Reshaping a minibinder against a Chitinophaga lipid-binding protein

Our target was a putative lipid-binding hydrolase from Chitinophaga, possibly a single domain of it: MITIMHKRYLTGILMAAAFVFSFSSCKKELPVVGNTAVVKMAGTWWVTMSLNGAPQLAGKHAKINTFNATADDGKELWIQDTGDLGFGFQSKANVNLADLTFTATNAKDVNSAATVTITAGKVFTGQGKSKGGHVTDSIYMELQISSNPGNKYVVSGILRTKFDEDDY

We began with this 65-residue helical minibinder: MSLKEIIKELIKKYPNDPKKLAQEVRKVGGEEEVIKVLREIEKEEKDDKLDLLIAQAIQYIVEQQ

Computed backbone of the complex, before any changes:
């Protein structure tokens, strides 16, 4: 095993390592892992929502979206409910890429006079399981909307996969 | 018209349809090039609605294979 792996992979690894070492030092044609600063936190999410432990929306899954803000500086993320949660908000959240967390404090909704507050927002890489059993990411946040004062919603779920059997 | 002027016209045409904007923008330039121009347009005119539209369009562009 080690000798055969040493022959095949060591020769290839040595050539690849030398090649990678040269490019790593120069940073010329690094693979682009997504074209946005927040790629690890971006996507369409299937979530459920609760209020004080009580399922909202009859426990139905809702879609929300997260995506990079246009500045692409790793500091901001758009959070979007197009209507499935029942709010229809679009607001920017502050991002910490080191721990994949996000927060908002009275962030303006683009489409209304409402403000959005998000606490304990976090993406958990590889910690979700899709409807069909695929490994995916998970998301958690605590959401307050100024139009529903006094209500702190727990919103959590998983990153939508490309597989049709995984959609709710 | 320059690429930037073409994209500004597409933004005017699809101000509330980021998916369609993304599709049409990609017809007039490569992914990296059009994303750069889209960011320049938003930087010149700071506006949350424009940021939302362009950010969503860019997200559609990067999620296409």
């Amino acid at each position: 095993m080690i000798t055969i792996m040493h022959k095949r992979y060591l020769t290839g690894i040595l050539m690849a390592a030398a090649f990678v070492f040269s490019f790593s030092s120069c940073k010329k044609e690094l693979p682009v892992v997504g074209n946005t600063a927040v790629v690890k936190m971006a996507g369409t999410w299937w979530v459920t929502m609760s209020l004080n432990g009580a399922p909202q929306l009859a426990g139905k899954h809702a879609k929300i979206n997260t995506f990079n803000a246009t500045a692409d500086d790793g500091k901001e993320l758009w959070i979007q409910d197009t209507g499935d949660l029942g709010f229809g908000f679009q607001s920017k959240a502050n991002v910490n890429l080191a721990d994949l967390t996000f927060t908002a404090t009275n962030a303006k909704d683009v489409n209304s006079a409402a403000t959005v507050t998000i606490t304990a927002g976090k993406v958990f890489t590889g910690q979700g399981k899709s409807k069909g059993g695929h490994v995916t990411d998970s998301i958690y946040m605590e959401l307050q909307i100024s139009s529903n004062p006094g209500n702190k919603y727990v919103v959590s779920g998983i990153l939508r996969t490309k597989f049709d059997e995984d959609d709710y | 018209m320059s690429l930037k002027e073409i994209i500004k016209e597409l933004i005017k045409k699809y101000p509330n349809d980021p998916k369609k904007l993304a599709q049409e923008v990609r017809k007039v330039g490569g992914e990296e090039e059009v994303i750069k121009v889209l960011r320049e347009i938003e930087k010149e005119e700071k506006d949350d609605k424009l940021d939302l539209l362009i950010a969503q369009a860019i997200q559609y562009i990067v999620e296409q294979q």

The site lay across the target's strands, which presented F67, W78, Q80, Q90 and K92, and neighbouring loops bearing N35, T70, D72, K108 and V110. The binder met it with its third and fourth helices. Every structure and binding outcome here was computed, and none was measured.

Round one made the substitution E63Q, whose predicted effect was to improve binding over the starting design. In the binder's terminal loop, E63 had only grazed the target's G43. The pose shifted, and Q63 lay lightly against the target's P31 and V32. Removing a charge may have helped, but such faint contacts explain little. This variant became the template, the best design so far and the basis for further changes.

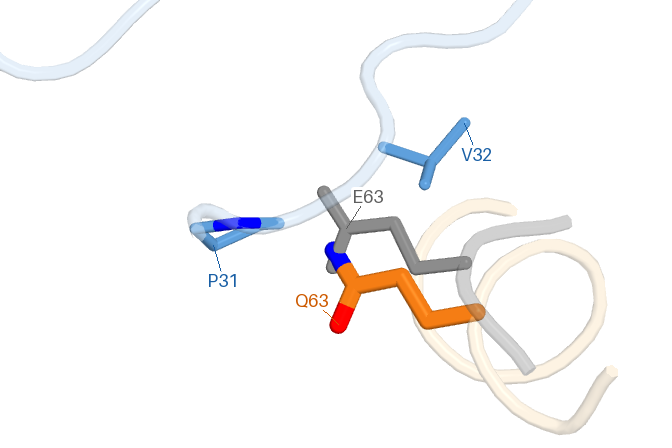
E63Q near the target's P31 and V32, with the old binder laid onto the new pose, the old side chain gray, the new one orange and target residues blue. Each close-up shows one of several predicted models, with close polar atoms joined by dashes; the description keeps to bonds found in a majority of the models.

Round two combined K49R, L52S and Q59M on the fourth helix, and modelled binding fell far below the template's. L52 had nestled among the target's F67, W78, Q90 and V110. Serine still touched W78 and hydrogen-bonded to Q90, but reached neither F67 nor V110. R49 traded lysine's packing against V110 for a hydrogen bond to its backbone, while M59 lay against F67 as glutamine had. A small polar residue in a largely hydrophobic spot was the likeliest culprit, though it was not tested alone. The template stayed.

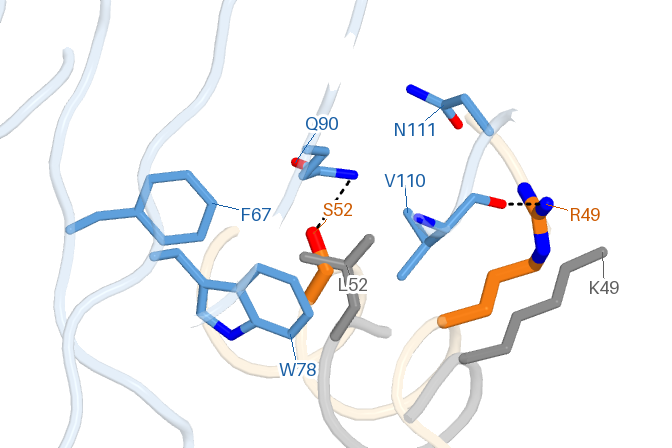
L52S and K49R with the target's F67, W78, Q90 and V110.

In round three, the R39T variant was predicted to bind far less strongly than the template, and was dropped. From the third helix, R39 had formed a salt bridge with the target's D72 and a hydrogen bond to the backbone of T70. Threonine, short and uncharged, merely rested against T70. Arginine's reach and positive charge apparently both suited this acidic loop.

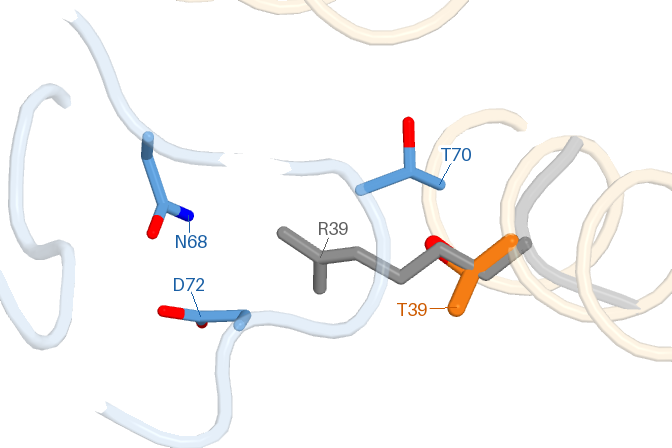
R39T beside the target's N68, T70 and D72.

Following Q59R in round four, the complex showed essentially unchanged computed binding. Arginine kept glutamine's contact with the target's F67 and added a hydrogen bond to T44, while the binder's A55 lost touch with the target's A69. The extra bond brought no evident net gain, and the template kept Q59.

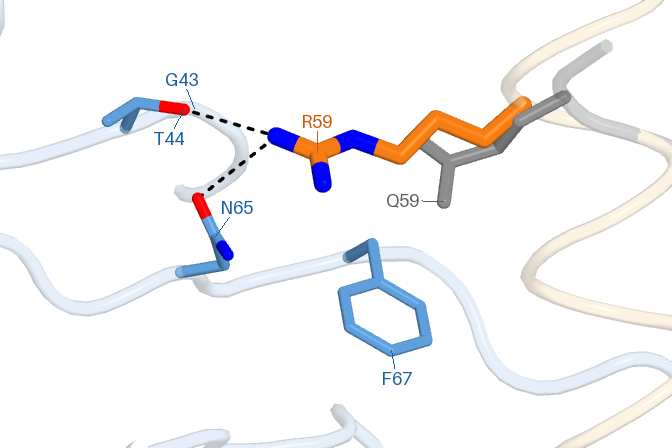
Q59R with the target's T44, N65 and F67.

With N16D, A55G and Q59G together in round five, the binder was expected to bind more strongly than the template. Position 16 made no lasting target contact in either form. On the fourth helix, A55 had sat against the target's F67 and A69, and Q59 against F67. The glycines gave up that packing and the pose shifted. G55 kept a backbone hydrogen bond to T70 and added another to N68, G59 skimmed T36 and N68, and the binder's I58 settled against T70. Meanwhile, the binder's D48 lost its salt bridge to K92, and D51 its hydrogen bond to W78.

Glycine usually destabilizes a helix, but here it may have let the backbone approach the target's loop more closely. No substitution could be credited individually, and all three entered the template.

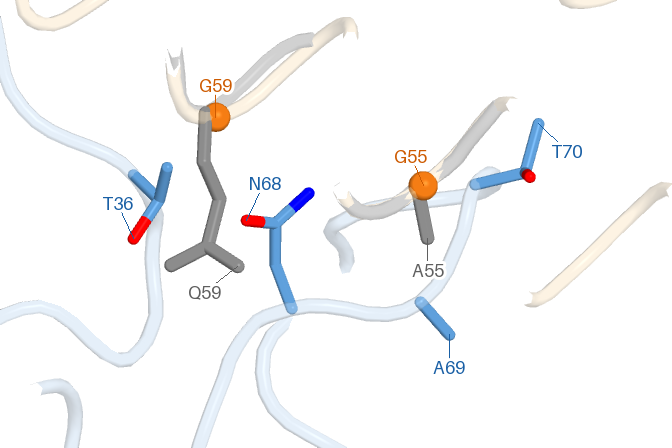
A55G and Q59G near the target's T36, N68, A69 and T70, with the old binder laid onto the new pose.

Round six tried V62L, which did essentially nothing to predicted binding. At the end of the fourth helix, valine had touched the target's G34 and N35, with a backbone hydrogen bond to G34. Leucine lay against G34 and T36 instead. This loop seemed to accept either aliphatic residue, and V62 remained.

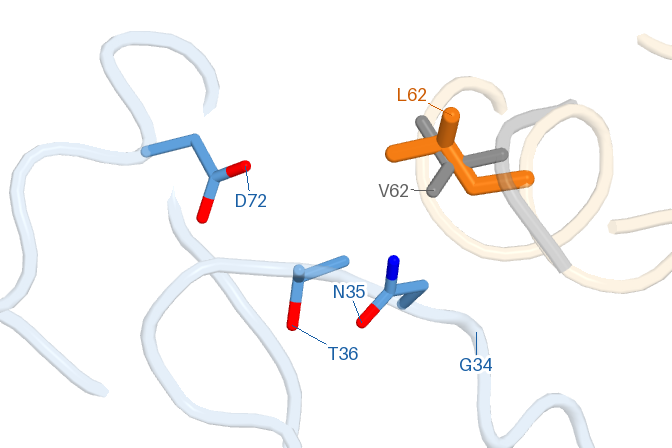
V62L beside the target's G34, N35 and T36.

After Q63F in round seven, modelled binding moved sharply downward from the template's. Q63 had only brushed the target's G34, yet with phenylalanine the binder could not be placed reliably. A bulky ring may have been hard to accommodate beside that loop, though there were no trustworthy contacts to confirm it. Q63 stayed.

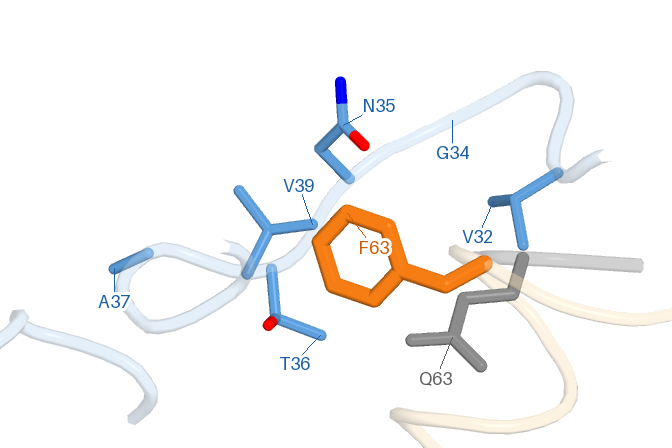
Q63F near the target's V32, G34, N35 and T36, with the variant laid onto the earlier design's pose.

The E31P variant of round eight was predicted to bind about as strongly as the template. Neither residue at this position in the binder's third helix held a contact with the target, although the binder's V62 picked up T36. Proline was apparently tolerated, but it was not adopted.

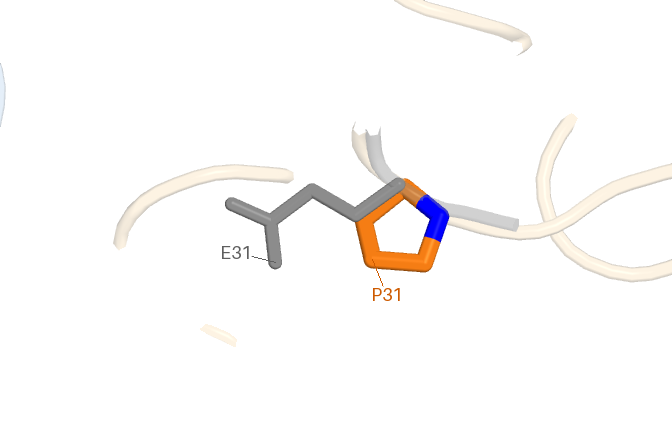
E31P, with no target residue close enough to be drawn.

Following E31P, I58V and Q64E in round nine, the complex showed impaired computed binding, so the template stood. Binder positions 31 and 64 had no persistent target contact before or after. I58 had leaned on the target's T70, whereas the shorter valine scarcely reached T70 and N68, and the binder's V62 lost its packing against G34. Since E31P alone had been neutral, suspicion fell on the trimmed side chain at 58, the new charge at 64, or the combination.

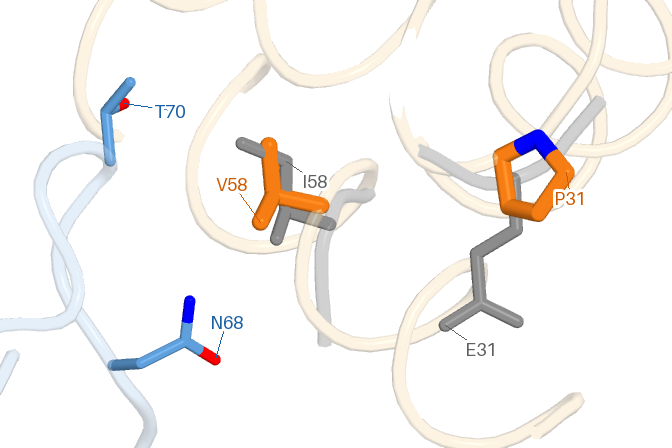
I58V and E31P, with the target's N68 and T70.

Given Q65I in round ten, the binder was expected to bind more strongly than the template. Its terminal glutamine had held no steady contact, but isoleucine lay against the target's G43 and F67, plausibly covering exposed nonpolar surface. The pose shifted. The binder's D51 regained its hydrogen bond to W78, Q56 bonded to Q80, and R39 rested against D72 again. In exchange, G55 and I58 lost their contacts with T70, and V62 its contact with N35. Q65I joined the template.

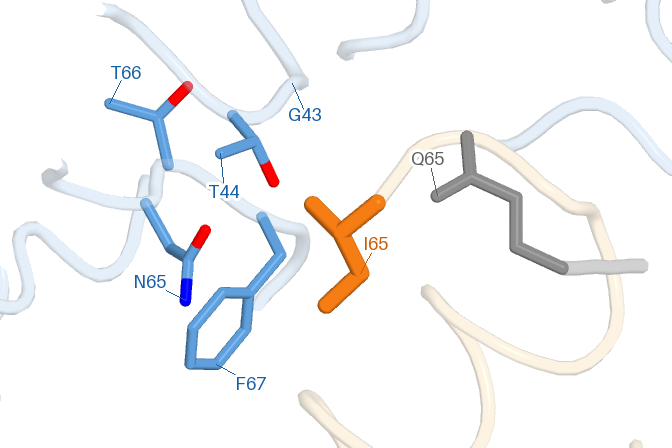
Q65I with the target's G43, T44 and F67, with the old binder laid onto the new pose.

Round eleven brought R39Y, E42T and Q64V, whose predicted effect was to reduce binding greatly. Tyrosine still touched the target's T70 and D72 and bonded to N68, but lacked arginine's salt bridge and its bond to the T70 backbone. On the same helix, T42 kept glutamate's contact with T70 and added a hydrogen bond. Q64, which by now bonded to the target's T36 and touched V39 and A42, gave way to a valine that touched A42 and made a backbone bond with T44. The missing salt bridge echoed round three, but any of these substitutions could have contributed. None was kept.

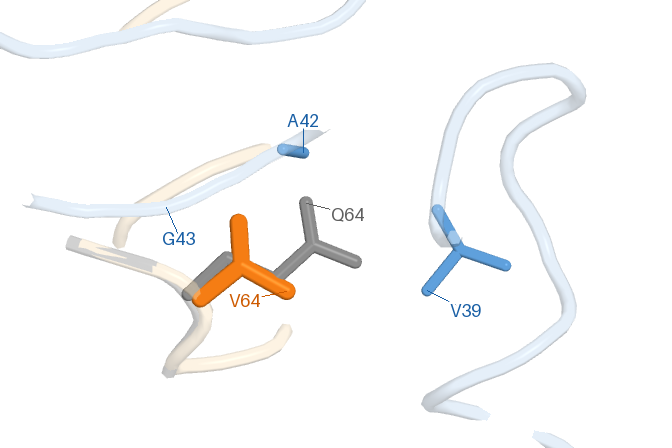
Q64V near the target's V39, A42 and G43, with the old binder laid onto the new pose.

After Q56L in round twelve, modelled binding moved neither up nor down appreciably. On the fourth helix, leucine preserved glutamine's packing against the target's F67 but could not hydrogen-bond to Q80. That bond seemed dispensable, or was offset by small adjustments, such as the binder's E42 bonding to T70. The template retained Q56.

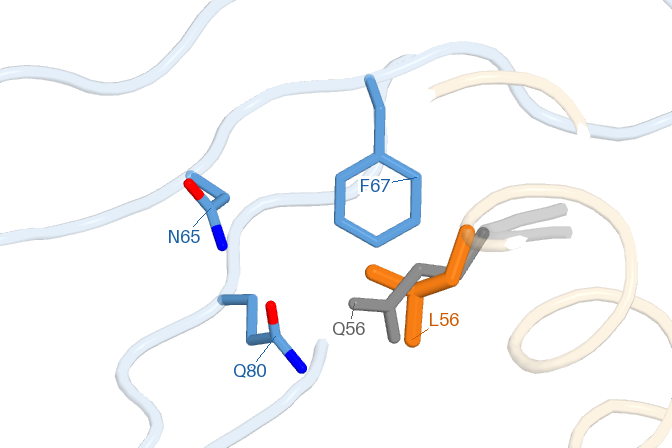
Q56L with the target's N65, F67 and Q80.

In round thirteen, the E31I variant was predicted to bind about as well as the template. Unlike glutamate, isoleucine reached the target's V33, and the binder's D48 recovered its salt bridge with K92. These additions made no evident difference, and E31 stayed.

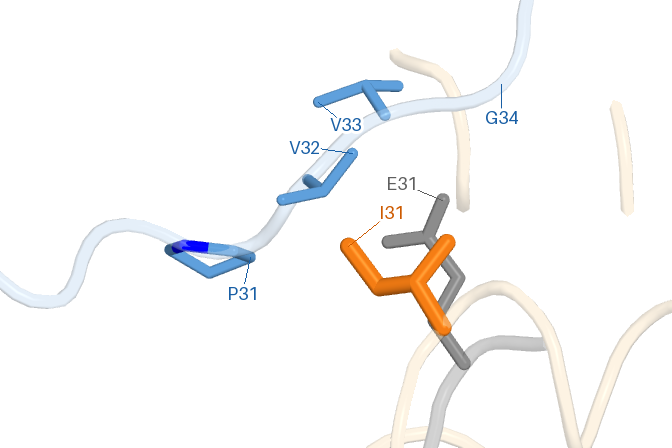
E31I near the target's P31, V32, V33 and G34.

Following D48N, K49P and V62I in round fourteen, computed binding was severely impaired, and the variant was set aside. The binder took a different pose. D48 had hovered by the target's W78, K92, K108 and V110, while N48 held no contact. K49 had rested on V110, but proline only grazed the target's P31, and position 62 moved from G34 to V110. Losing an acid near the lysines or constraining the fourth helix with proline might have upset the docking, but the causes could not be separated.

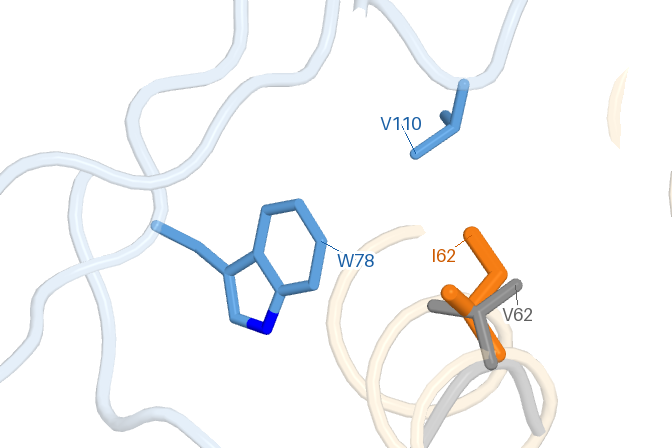
V62I with the target's W78 and V110, with the old binder laid onto the new pose.

With E42Q in round fifteen, the binder was expected to bind far less strongly than the template. E42 had rested against the target's T70, whereas glutamine, in a different pose, made glancing contact with Q80 and T82. The glutamate had no salt bridge to the target, so its contacts did not explain so large a loss. E42 was retained.

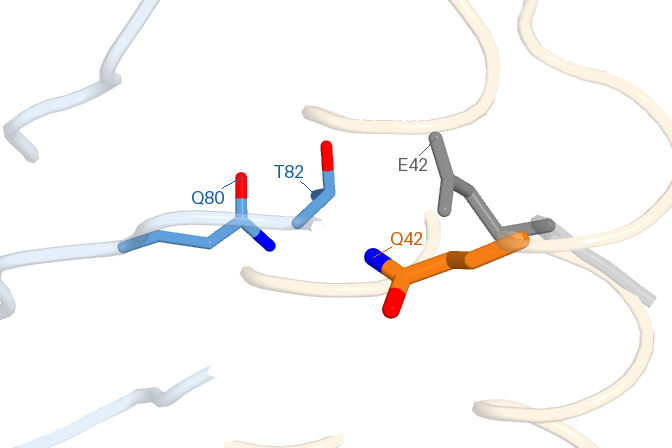
E42Q near the target's Q80 and T82, with the old binder laid onto the new pose.

Round sixteen combined D48F, K49E and L52G, and their predicted effect was to reduce binding drastically. No dependable pose emerged. Glycine removed the leucine side chain that had sat among the target's F67, W78, Q90 and V110, recalling round two. However, the acid near K92 and K108 was also gone and the charge beside V110 was reversed, so no single cause was established. The template stood.

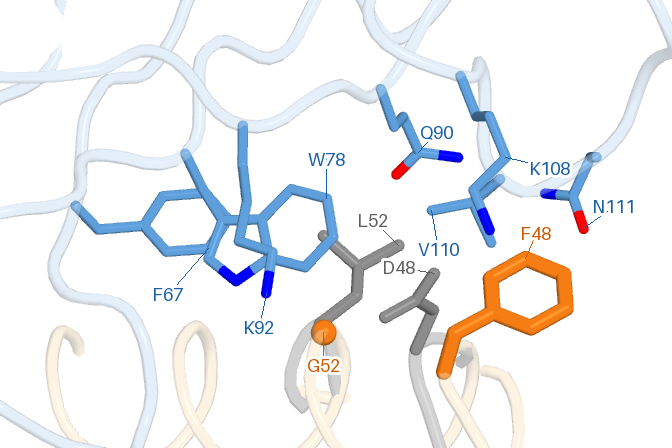
L52G and D48F near the target's F67, W78, K92 and V110, with the variant laid onto the earlier design's pose.

The best design overall was the template from round ten, carrying N16D, A55G, Q59G, E63Q and Q65I. It had a confidently modelled interface and was predicted to bind far better than the start: MSLKEIIKELIKKYPDDPKKLAQEVRKVGGEEEVIKVLREIEKEEKDDKLDLLIGQAIGYIVQQI

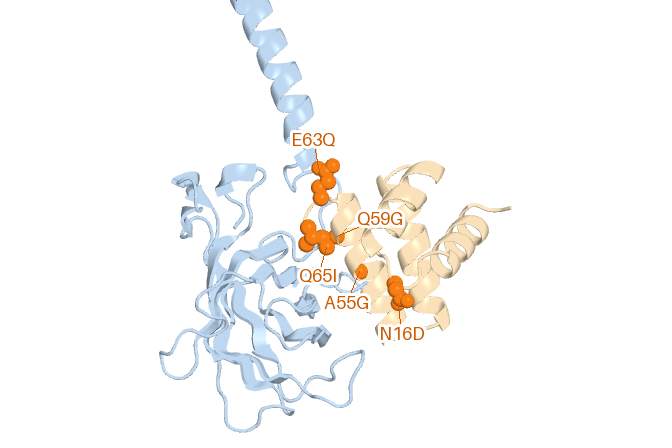
The whole final complex, with the target pale blue, the binder pale orange and the side chains that differ from the start as orange spheres.

So what did this target want? The predictions favored a long, positive side chain at binder position 39, reaching the target's D72 and the T70 backbone, and glutamate at 42 beside T70. They favored a hydrophobic residue at 52 among F67, W78 and V110, although leucine was only ever replaced alongside other changes. The binder's D51 was never varied, but in the best design it bonded to T70 and W78 and paired with K92. Glycines at 55 and 59 were favored as part of a group, and at the tail the preference was for glutamine at 63 and isoleucine at 65, the latter against G43 and F67.

Binder positions 31, 56 and 62 tolerated the single substitutions tried, without predicted gain. The predictions argued against threonine at 39, glutamine at 42 and phenylalanine at 63, and, less directly, against shrinking L52 or remaking positions 48 and 49.